The target was a CheY-like chemotaxis protein from Parvularcula. The binding site lay mainly on its helices and adjoining loops, and the binder was a 120-residue nanobody (VHH). Every structure and effect on binding reported here came from computation, not experiment.

Target sequence: MQALRVTEDASDGAPPLELEGARILLAEDEFLIALGLQMEFEERGALVTVVDSVAAGLELLHQGFDAAVLDVRLADGDVYPLADALRAAGIGFVFHSGHADAGELRERYPGADALSKPVWPTALLKAVVAIGAG

Starting nanobody: QVQLQESGGGLVQPGGSLRLSCAASGSLSRNNLMGWYRQTPGNQRELVATIINEDTIYYADSLKGRFTISRENAENTVYLQMNSLKPEDTAIYYCKYEAFIRGRAGEEYWGQGTQVTVSS

Predicted starting complex, target first:
């Protein structure tokens, strides 16, 4: 008497990457820092747009973003007009800032994380993932 | 739909002043960005100044101290006061409007442009 065999297919697709499909605005005017962060986020599935200026960032907001990473000082001035536009659009962001900025950033943007330079890219990644997780 | 009406351009001598205005009408949002851009022949347009809602202002560095953007209390008209004008300021000046929508800026609306010419 032959035994009945039940086959079960257990193969699943891989889970999505931490930032799979997340549209990230990265505002950083130091080229090698921007490139390194872009590569880190893209390795985790993000769609990264890099700008080095407030003006460029403002021009691109119509594209839509899920999160932003902001240096406080950009090529054309302090990031605050871009940060305010992101807040007005309901886009969460984190700052990648110097120590001298922390008090002002906390008062002006109490809901936004600020990570002091120098910071490991993985700490910044975790902050961005927390924005995307809601 | 948003319509923008610019005015105030013209011919002025070096060192002179002009005040541009841009009135927005139509289906407007309280949560918006308005601003001024300019374009010279053969170049990309460049941002001059923006104002977000009523209080957040950005100026391009090249214009520092000479131009002032402001917004009327009704918030649907913005002005650009241009002082100490130089021949390099000769351009078509465009008004822009964007409403903010969750996750992005909405559709961009542009005026037709107003010519500013600084020449003796």
């Amino acid at each position: 008497m032959q035994a009945l065999r039940v086959t079960e297919d257990a193969s699943d697709g891989a889970p999505p990457l931490e930032l799979e499909g997340a549209r990230i605005l990265l505002a950083e005017d130091e080229f090698l820092i921007a490139l390194g962060l872009q590569m880190e986020f893209e390795e985790r599935g993000a769609l990264v747009t890099v700008v080095d200026s407030v003006a460029a960032g403002l021009e691109l907001l119509h594209q839509g973003f899920d999160a932003a990473v902001l240096d406080v000082r950009l090529a054309d001035g302090d990031v605050y007009p871009l940060a305010d536009a992101l807040r007005a659009a309901g886009i969460g962001f984190v700052f990648h800032s110097g120590h001298a900025d922390a008090g002002e950033l906390r008062e002006r943007y109490p809901g936004a994380d600020a990570l002091s330079k120098p910071v490991w890219p993985t700490a910044l990644l975790k902050a961005v993932v927390a924005i995307g997780a809601g | 739909q948003v319509q923008l009406q610019e005015s105030g351009g013209g011919l002025v001598q070096p060192g002179g002043s002009l005040r541009l205005s841009c009135a927005a009408s139509g289906s407007l949002s309280r949560n918006n960005l308005m601003g001024w851009y300019r374009q010279t022949p053969g170049n990309q347009r460049e941002l001059v100044a923006t104002i977000i809602n009523e209080d957040t202002i950005y100026y391009a560095d090249s214009l520092k101290g000479r131009f002032t953007i402001s917004r009327e209390n009704a918030e649907n008209t913005v002005y650009l006061q241009m002082n100490s004008l130089k021949p390099e300021d000769t351009a078509i000046y465009y008004c822009k409007y964007e409403a903010f929508i969750r996750g992005r800026a909405g559709e961009e609306y542009w005026g037709q442009g107003t010519q500013v010419t600084v020449s003796s």

Residues are numbered sequentially along each chain, without an antibody numbering scheme. In the starting model, the binder's CDR2 lay against target V54, A55, D76, P81, D84 and A85. CDR3 reached target L61, F65, A85, A88 and A89, CDR1 met target A88, and framework residues Y37, L47 and D61 added further contacts. Each round placed one mutation in the running best, initially the starting nanobody.

## Round 1: E98L

E98L in CDR3 produced weaker predicted binding. The glutamate had only grazed target L58, and the leucine variant could not be placed reliably on the target. So slight a contact did not explain the loss, and the mutation was dropped.

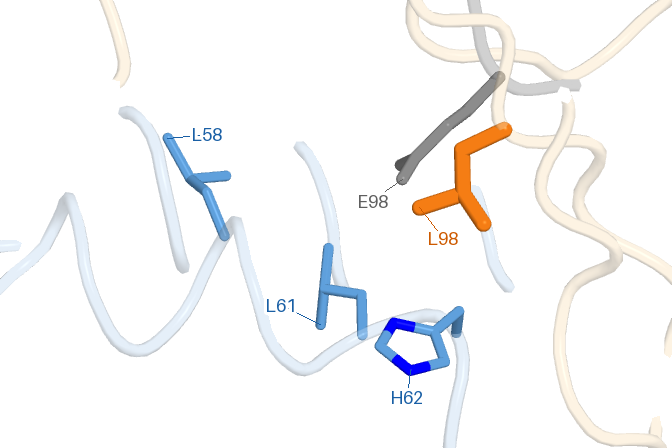
E98L near target L58, L61 and H62, with the old side chain gray, the new one orange and target residues blue, as in all close-ups. These views use one predicted model apiece and draw its polar contacts as dashes; some don't hold up in repeat predictions, and the text doesn't count them.

## Round 2: R104F

The R104F change in CDR3 hurt predicted binding badly. The arginine had brushed target L61, H62, G64, A89 and I91, whereas phenylalanine left the binding mode uncertain. A rigid, nonpolar ring may have suited this loop position less well than a flexible, charged chain. R104 was retained.

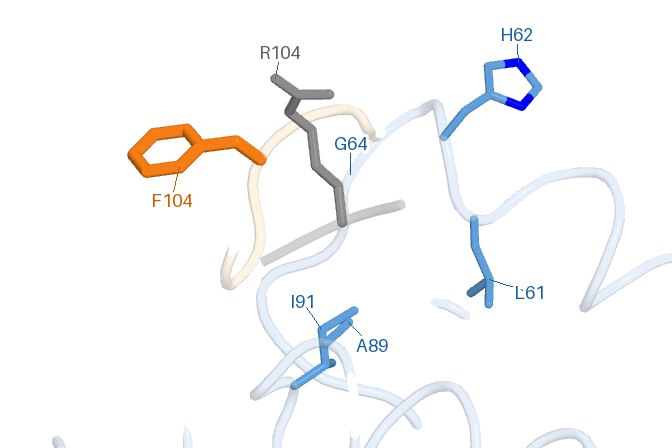
R104F, overlaid on the earlier design's pose, with target L61, H62, G64, A89 and I91.

## Round 3: N31I

Relative to the running best, N31I in CDR1 strengthened the modelled association with the target, and it was carried forward. The asparagine had rested on target A88 and hydrogen-bonded to its backbone. Isoleucine instead packed against target A89, a natural nonpolar partner.

The pose also shifted. Binder L33 and Y58 gained contact with target L58, and binder K96 formed a hydrogen bond to the backbone of target E59. Binder T56 lost its hydrogen bond to target D84, while binder D61 and F100 left target D76 and A88, respectively. The benefit may therefore have come from the new seating as much as from the isoleucine's own contact.

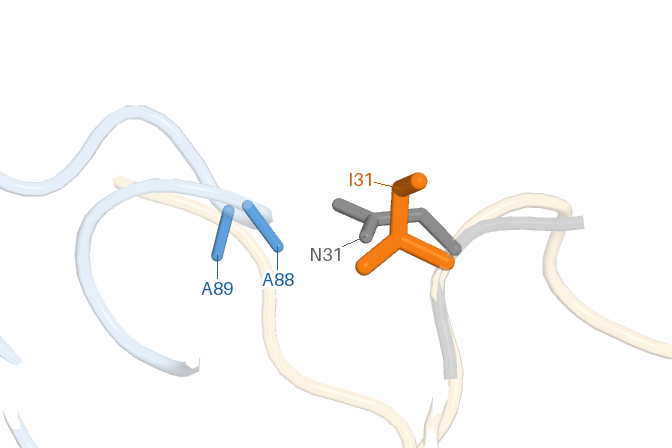
N31I beside target A88 and A89, with the old binder overlaid on the new pose.

## Round 4: T56S

The binder with T56S in CDR2 was expected to bind about as avidly as the running best. Threonine had packed against target D84 and A85; serine, one methyl group smaller, contacted D84 and hydrogen-bonded to it. Binder F100 regained target A88 and binder E108 hydrogen-bonded to target H62, but the round 3 contacts of binder I31, L33 and K96 disappeared. Gains and losses apparently cancelled, and T56 stayed.

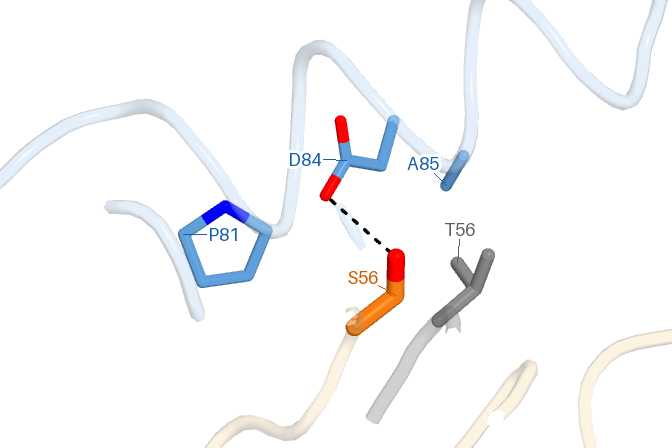
T56S with target P81, D84 and A85.

## Round 5: F100Y

Under F100Y in CDR3, predicted binding was much worse. The phenylalanine had sat against target L61, A85 and A89, and the tyrosine variant yielded no dependable pose. This nonpolar patch probably offered little room for an added hydroxyl and no good partner for it. The mutation was discarded.

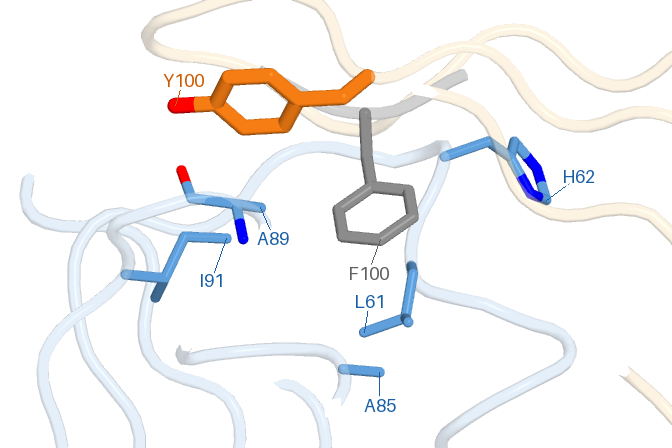
F100Y, overlaid on the earlier design's pose, with target L61, H62, A85, A89 and I91.

## Round 6: R102L

R102L in CDR3 gave far weaker predicted binding and was not kept. The arginine had lain against target I91, but with leucine the complex could not be modelled with confidence. Leucine would ordinarily suit an isoleucine neighbour, which suggested that the arginine's reach or polar tip also mattered.

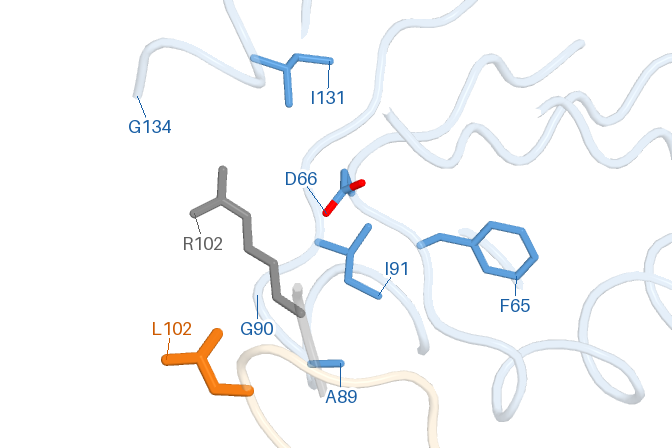
R102L, overlaid on the earlier design's pose, with target F65, D66, G90 and I91 among the residues drawn.

## Round 7: T50V

The T50V change in CDR2 sharply reduced computed binding. Threonine had made only marginal contact with target L58, and the valine variant had no reliable pose. Because the two side chains are nearly the same shape, the hydroxyl may have been important, although the contacts revealed no role for it. T50 remained.

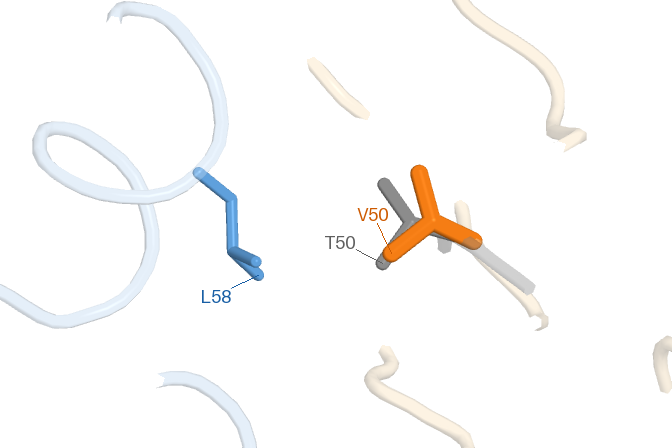
T50V beside target L58.

## Round 8: E98L

Relative to the running best, which now carried I31, E98L greatly weakened the predicted association. In this pose the glutamate packed against target L61 and H62, hydrogen-bonding to the backbone of both and to the histidine side chain. Leucine preserved the packing but could form none of those bonds. Binder A105 picked up target Q63, while binder I31, L33 and K96 lost their round 3 contacts.

Nonpolar bulk thus seemed a poor substitute for polar bonds near the end of this target helix. Leucine had fared worse in both backgrounds, and E98 was kept.

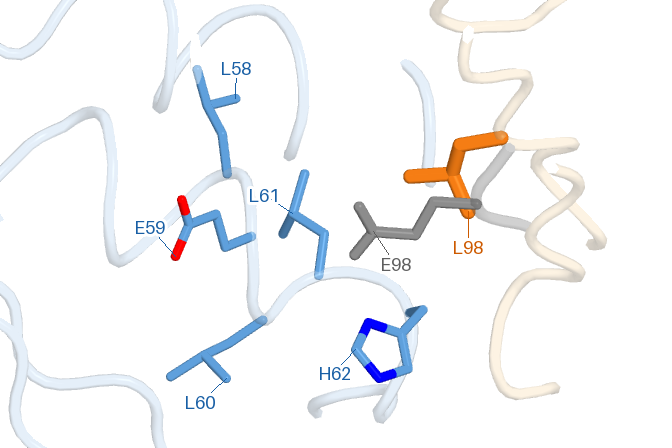
E98L with target L58, E59, L60, L61 and H62.

## Round 9: R104G

The binder with R104G was predicted to bind less avidly than the running best. Arginine now only skimmed target R23 and G64, and glycine remained just as peripheral, near these and target Q63. Binder I52 gained target A88, but binder I31 and L33 lost their packing and binder E98 lost its bond to the backbone of target L61. These scattered changes suggested that R104 helped to shape CDR3, and it was left in place.

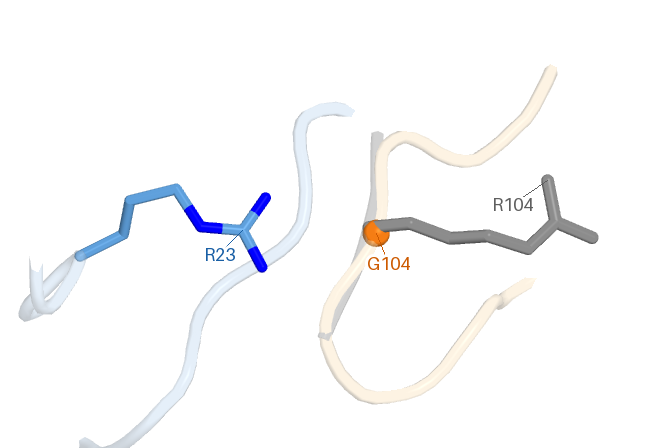
R104G near target R23.

## Round 10: R104L

Under R104L, modelled binding was far worse, and the mutation was dropped. The arginine's faint contacts with target R23 and G64 gave way to an uncertain pose. Phenylalanine, glycine and leucine had now all fallen short here, the hydrophobic replacements most severely. A long, charged side chain may have supported the loop, but direct contacts did not account for the preference.

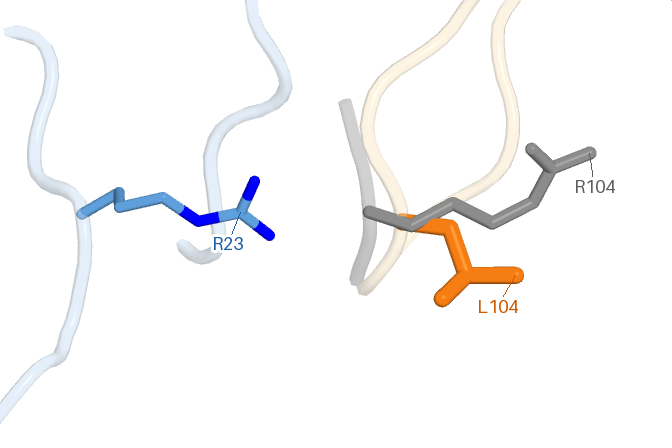
R104L near target R23.

## Round 11: L33F

L33F in CDR1 produced much weaker predicted binding. The leucine had packed against target L58, and no trustworthy placement emerged for the phenylalanine variant. Since both residues are hydrophobic, the likelier problem was fitting a larger, flat ring against the helix. L33 was retained.

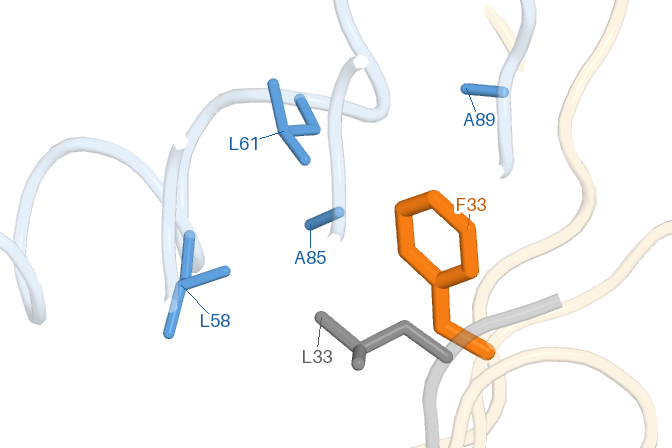
L33F with target L58, L61, A85 and A89.

## Round 12: F100L

The F100L change helped predicted binding and joined N31I in the running best. Phenylalanine had contacted target L61, A85 and A89; leucine kept L61 and A89 and released A85. Binder I52 gained target A88 and binder A105 gained target Q63, while binder E98 no longer packed against target L61. Together with the tyrosine result, this suggested that the patch favored a compact nonpolar side chain, which perhaps let neighbouring residues settle closer.

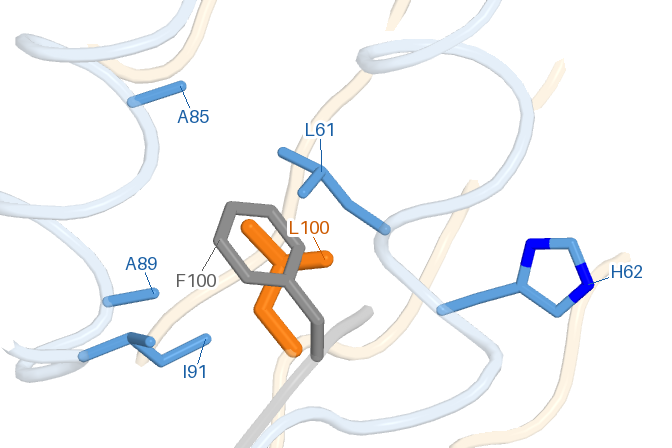
F100L with target L61, H62, A85, A89 and I91.

## Round 13: T50D

Relative to the running best, T50D severely weakened the computed association and was rejected. Threonine still lay at the fringe of target L58, and the aspartate variant could not be positioned with confidence. A charge beside that leucine was plausibly costly, but nonpolar valine had also fared badly. The position seemed to need threonine's combination of small size and a neutral hydroxyl.

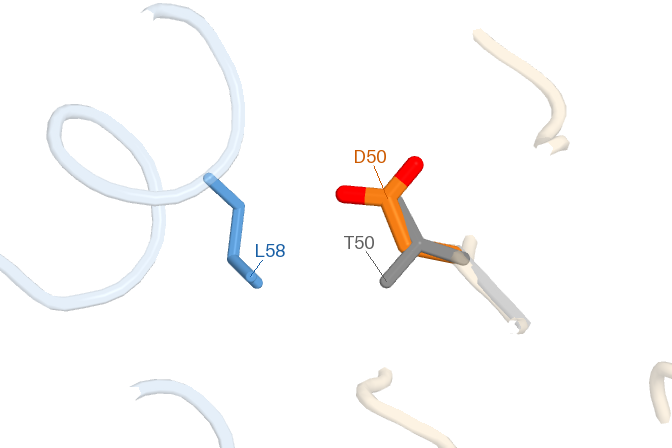
T50D, overlaid on the earlier design's pose, beside target L58.

## Round 14: G103Y

The binder with G103Y in CDR3 was expected to bind far less avidly than the running best. The glycine backbone had hydrogen-bonded to the backbone of target F65, whereas tyrosine left the pose unresolved. Glycine permits close approach and unusual backbone angles, and a bulky side chain probably interfered with one or both. G103 stayed.

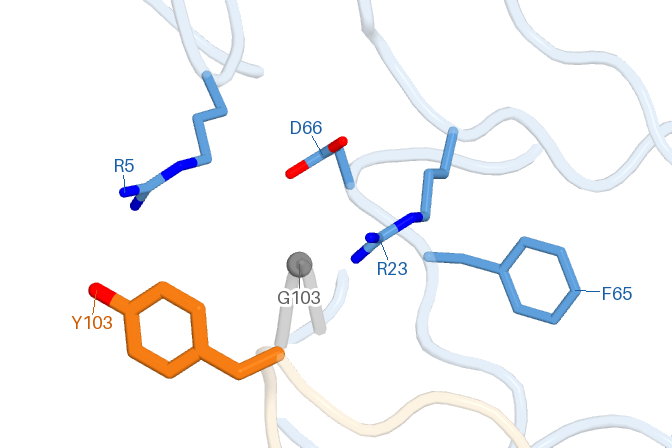
G103Y, overlaid on the earlier design's pose, with target R5, R23, F65 and D66.

## Round 15: I57M

Under I57M in CDR2, predicted binding was worse, so isoleucine was kept. Both side chains made only glancing contact with target P81. Binder T50 gained packing against target L58 and binder Y58 against target D76, while binder T56 lost target A85. These small rearrangements did not clearly explain the decline, though the β-branched isoleucine may have held CDR2 more firmly.

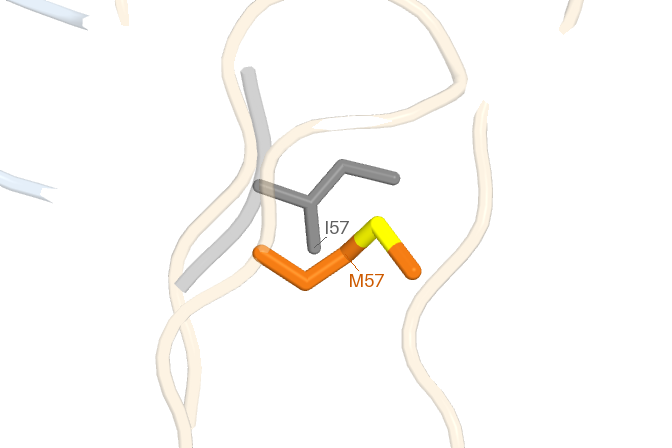
I57M, with no target residue close enough to be drawn.

## Round 16: E108S

E108S in CDR3 left predicted binding essentially unaltered. Glutamate and serine both rested against target H62, and no other contacts changed. The negative charge therefore appeared dispensable, unlike the glutamate at binder position 98 beside the same histidine. With no clear gain, the mutation was not adopted.

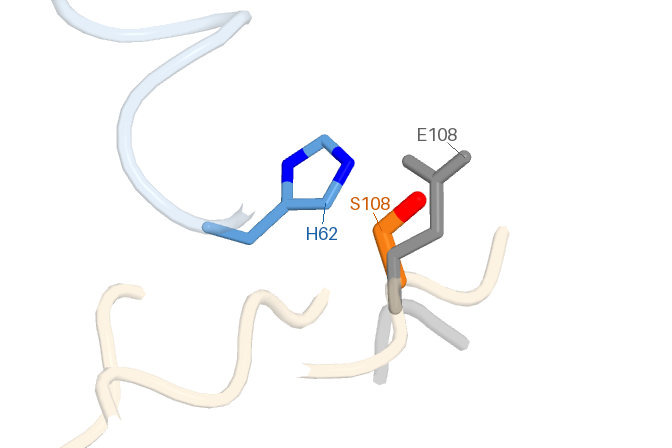
E108S beside target H62.

## Round 17: A105P

The A105P change in CDR3 improved predicted binding and was carried forward. Alanine had contacted target Q63, whereas proline packed against R23 on a target strand, with no changes in contacts elsewhere. The ring offered a nonpolar surface for the long arginine side chain and may also have stiffened the loop in a suitable conformation.

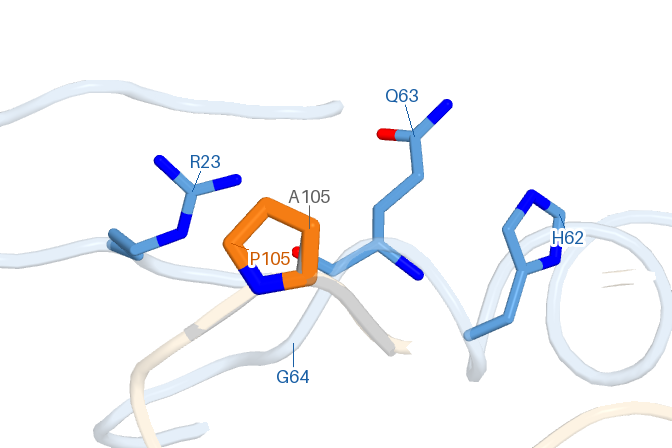
A105P with target R23, H62, Q63 and G64.

## The final design

The best design overall combined N31I, F100L and A105P. Its predicted binding was far better than that of the starting nanobody, and its interface was modelled with confidence.

Final nanobody: QVQLQESGGGLVQPGGSLRLSCAASGSLSRINLMGWYRQTPGNQRELVATIINEDTIYYADSLKGRFTISRENAENTVYLQMNSLKPEDTAIYYCKYEALIRGRPGEEYWGQGTQVTVSS

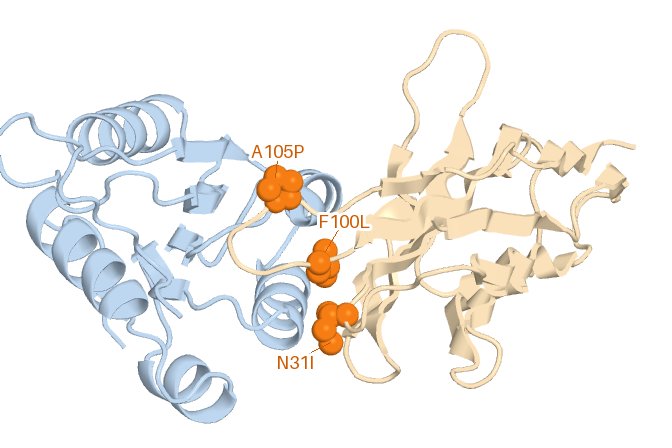
The whole final complex, with the target pale blue, the binder pale orange and side chains that differ from the start shown as orange spheres.

## What the predictions favored

The predictions favored medium-sized aliphatic side chains against the target's nonpolar helical surface. Binder I31 covered target A89, L33 covered target L58, and L100 lay against target L61 and A89. Binder L47, I52 and Y58 extended this packing across target V54, A55, L58, P81, A85 and A88.

Polar groups secured the margins. Binder E98 hydrogen-bonded to target H62, K96 to the backbone of target E59, and Y58 to target D76. Binder R102 packed against target M1 and I91 and bonded to the backbone of target G90. Binder G103 and G106 paired their backbones with those of target F65 and H62, respectively, and proline was preferred to alanine at binder position 105, beside target R23. Serine was tolerated at binder positions 56 and 108, without clear benefit.

The changes to avoid were larger aromatic residues at binder positions 33, 100 and 103, and hydrophobic replacements for E98, R102 or R104. Binder T50, I57 and R104 were also best left alone: despite their slight contact with the target, every substitution tried there lowered predicted binding.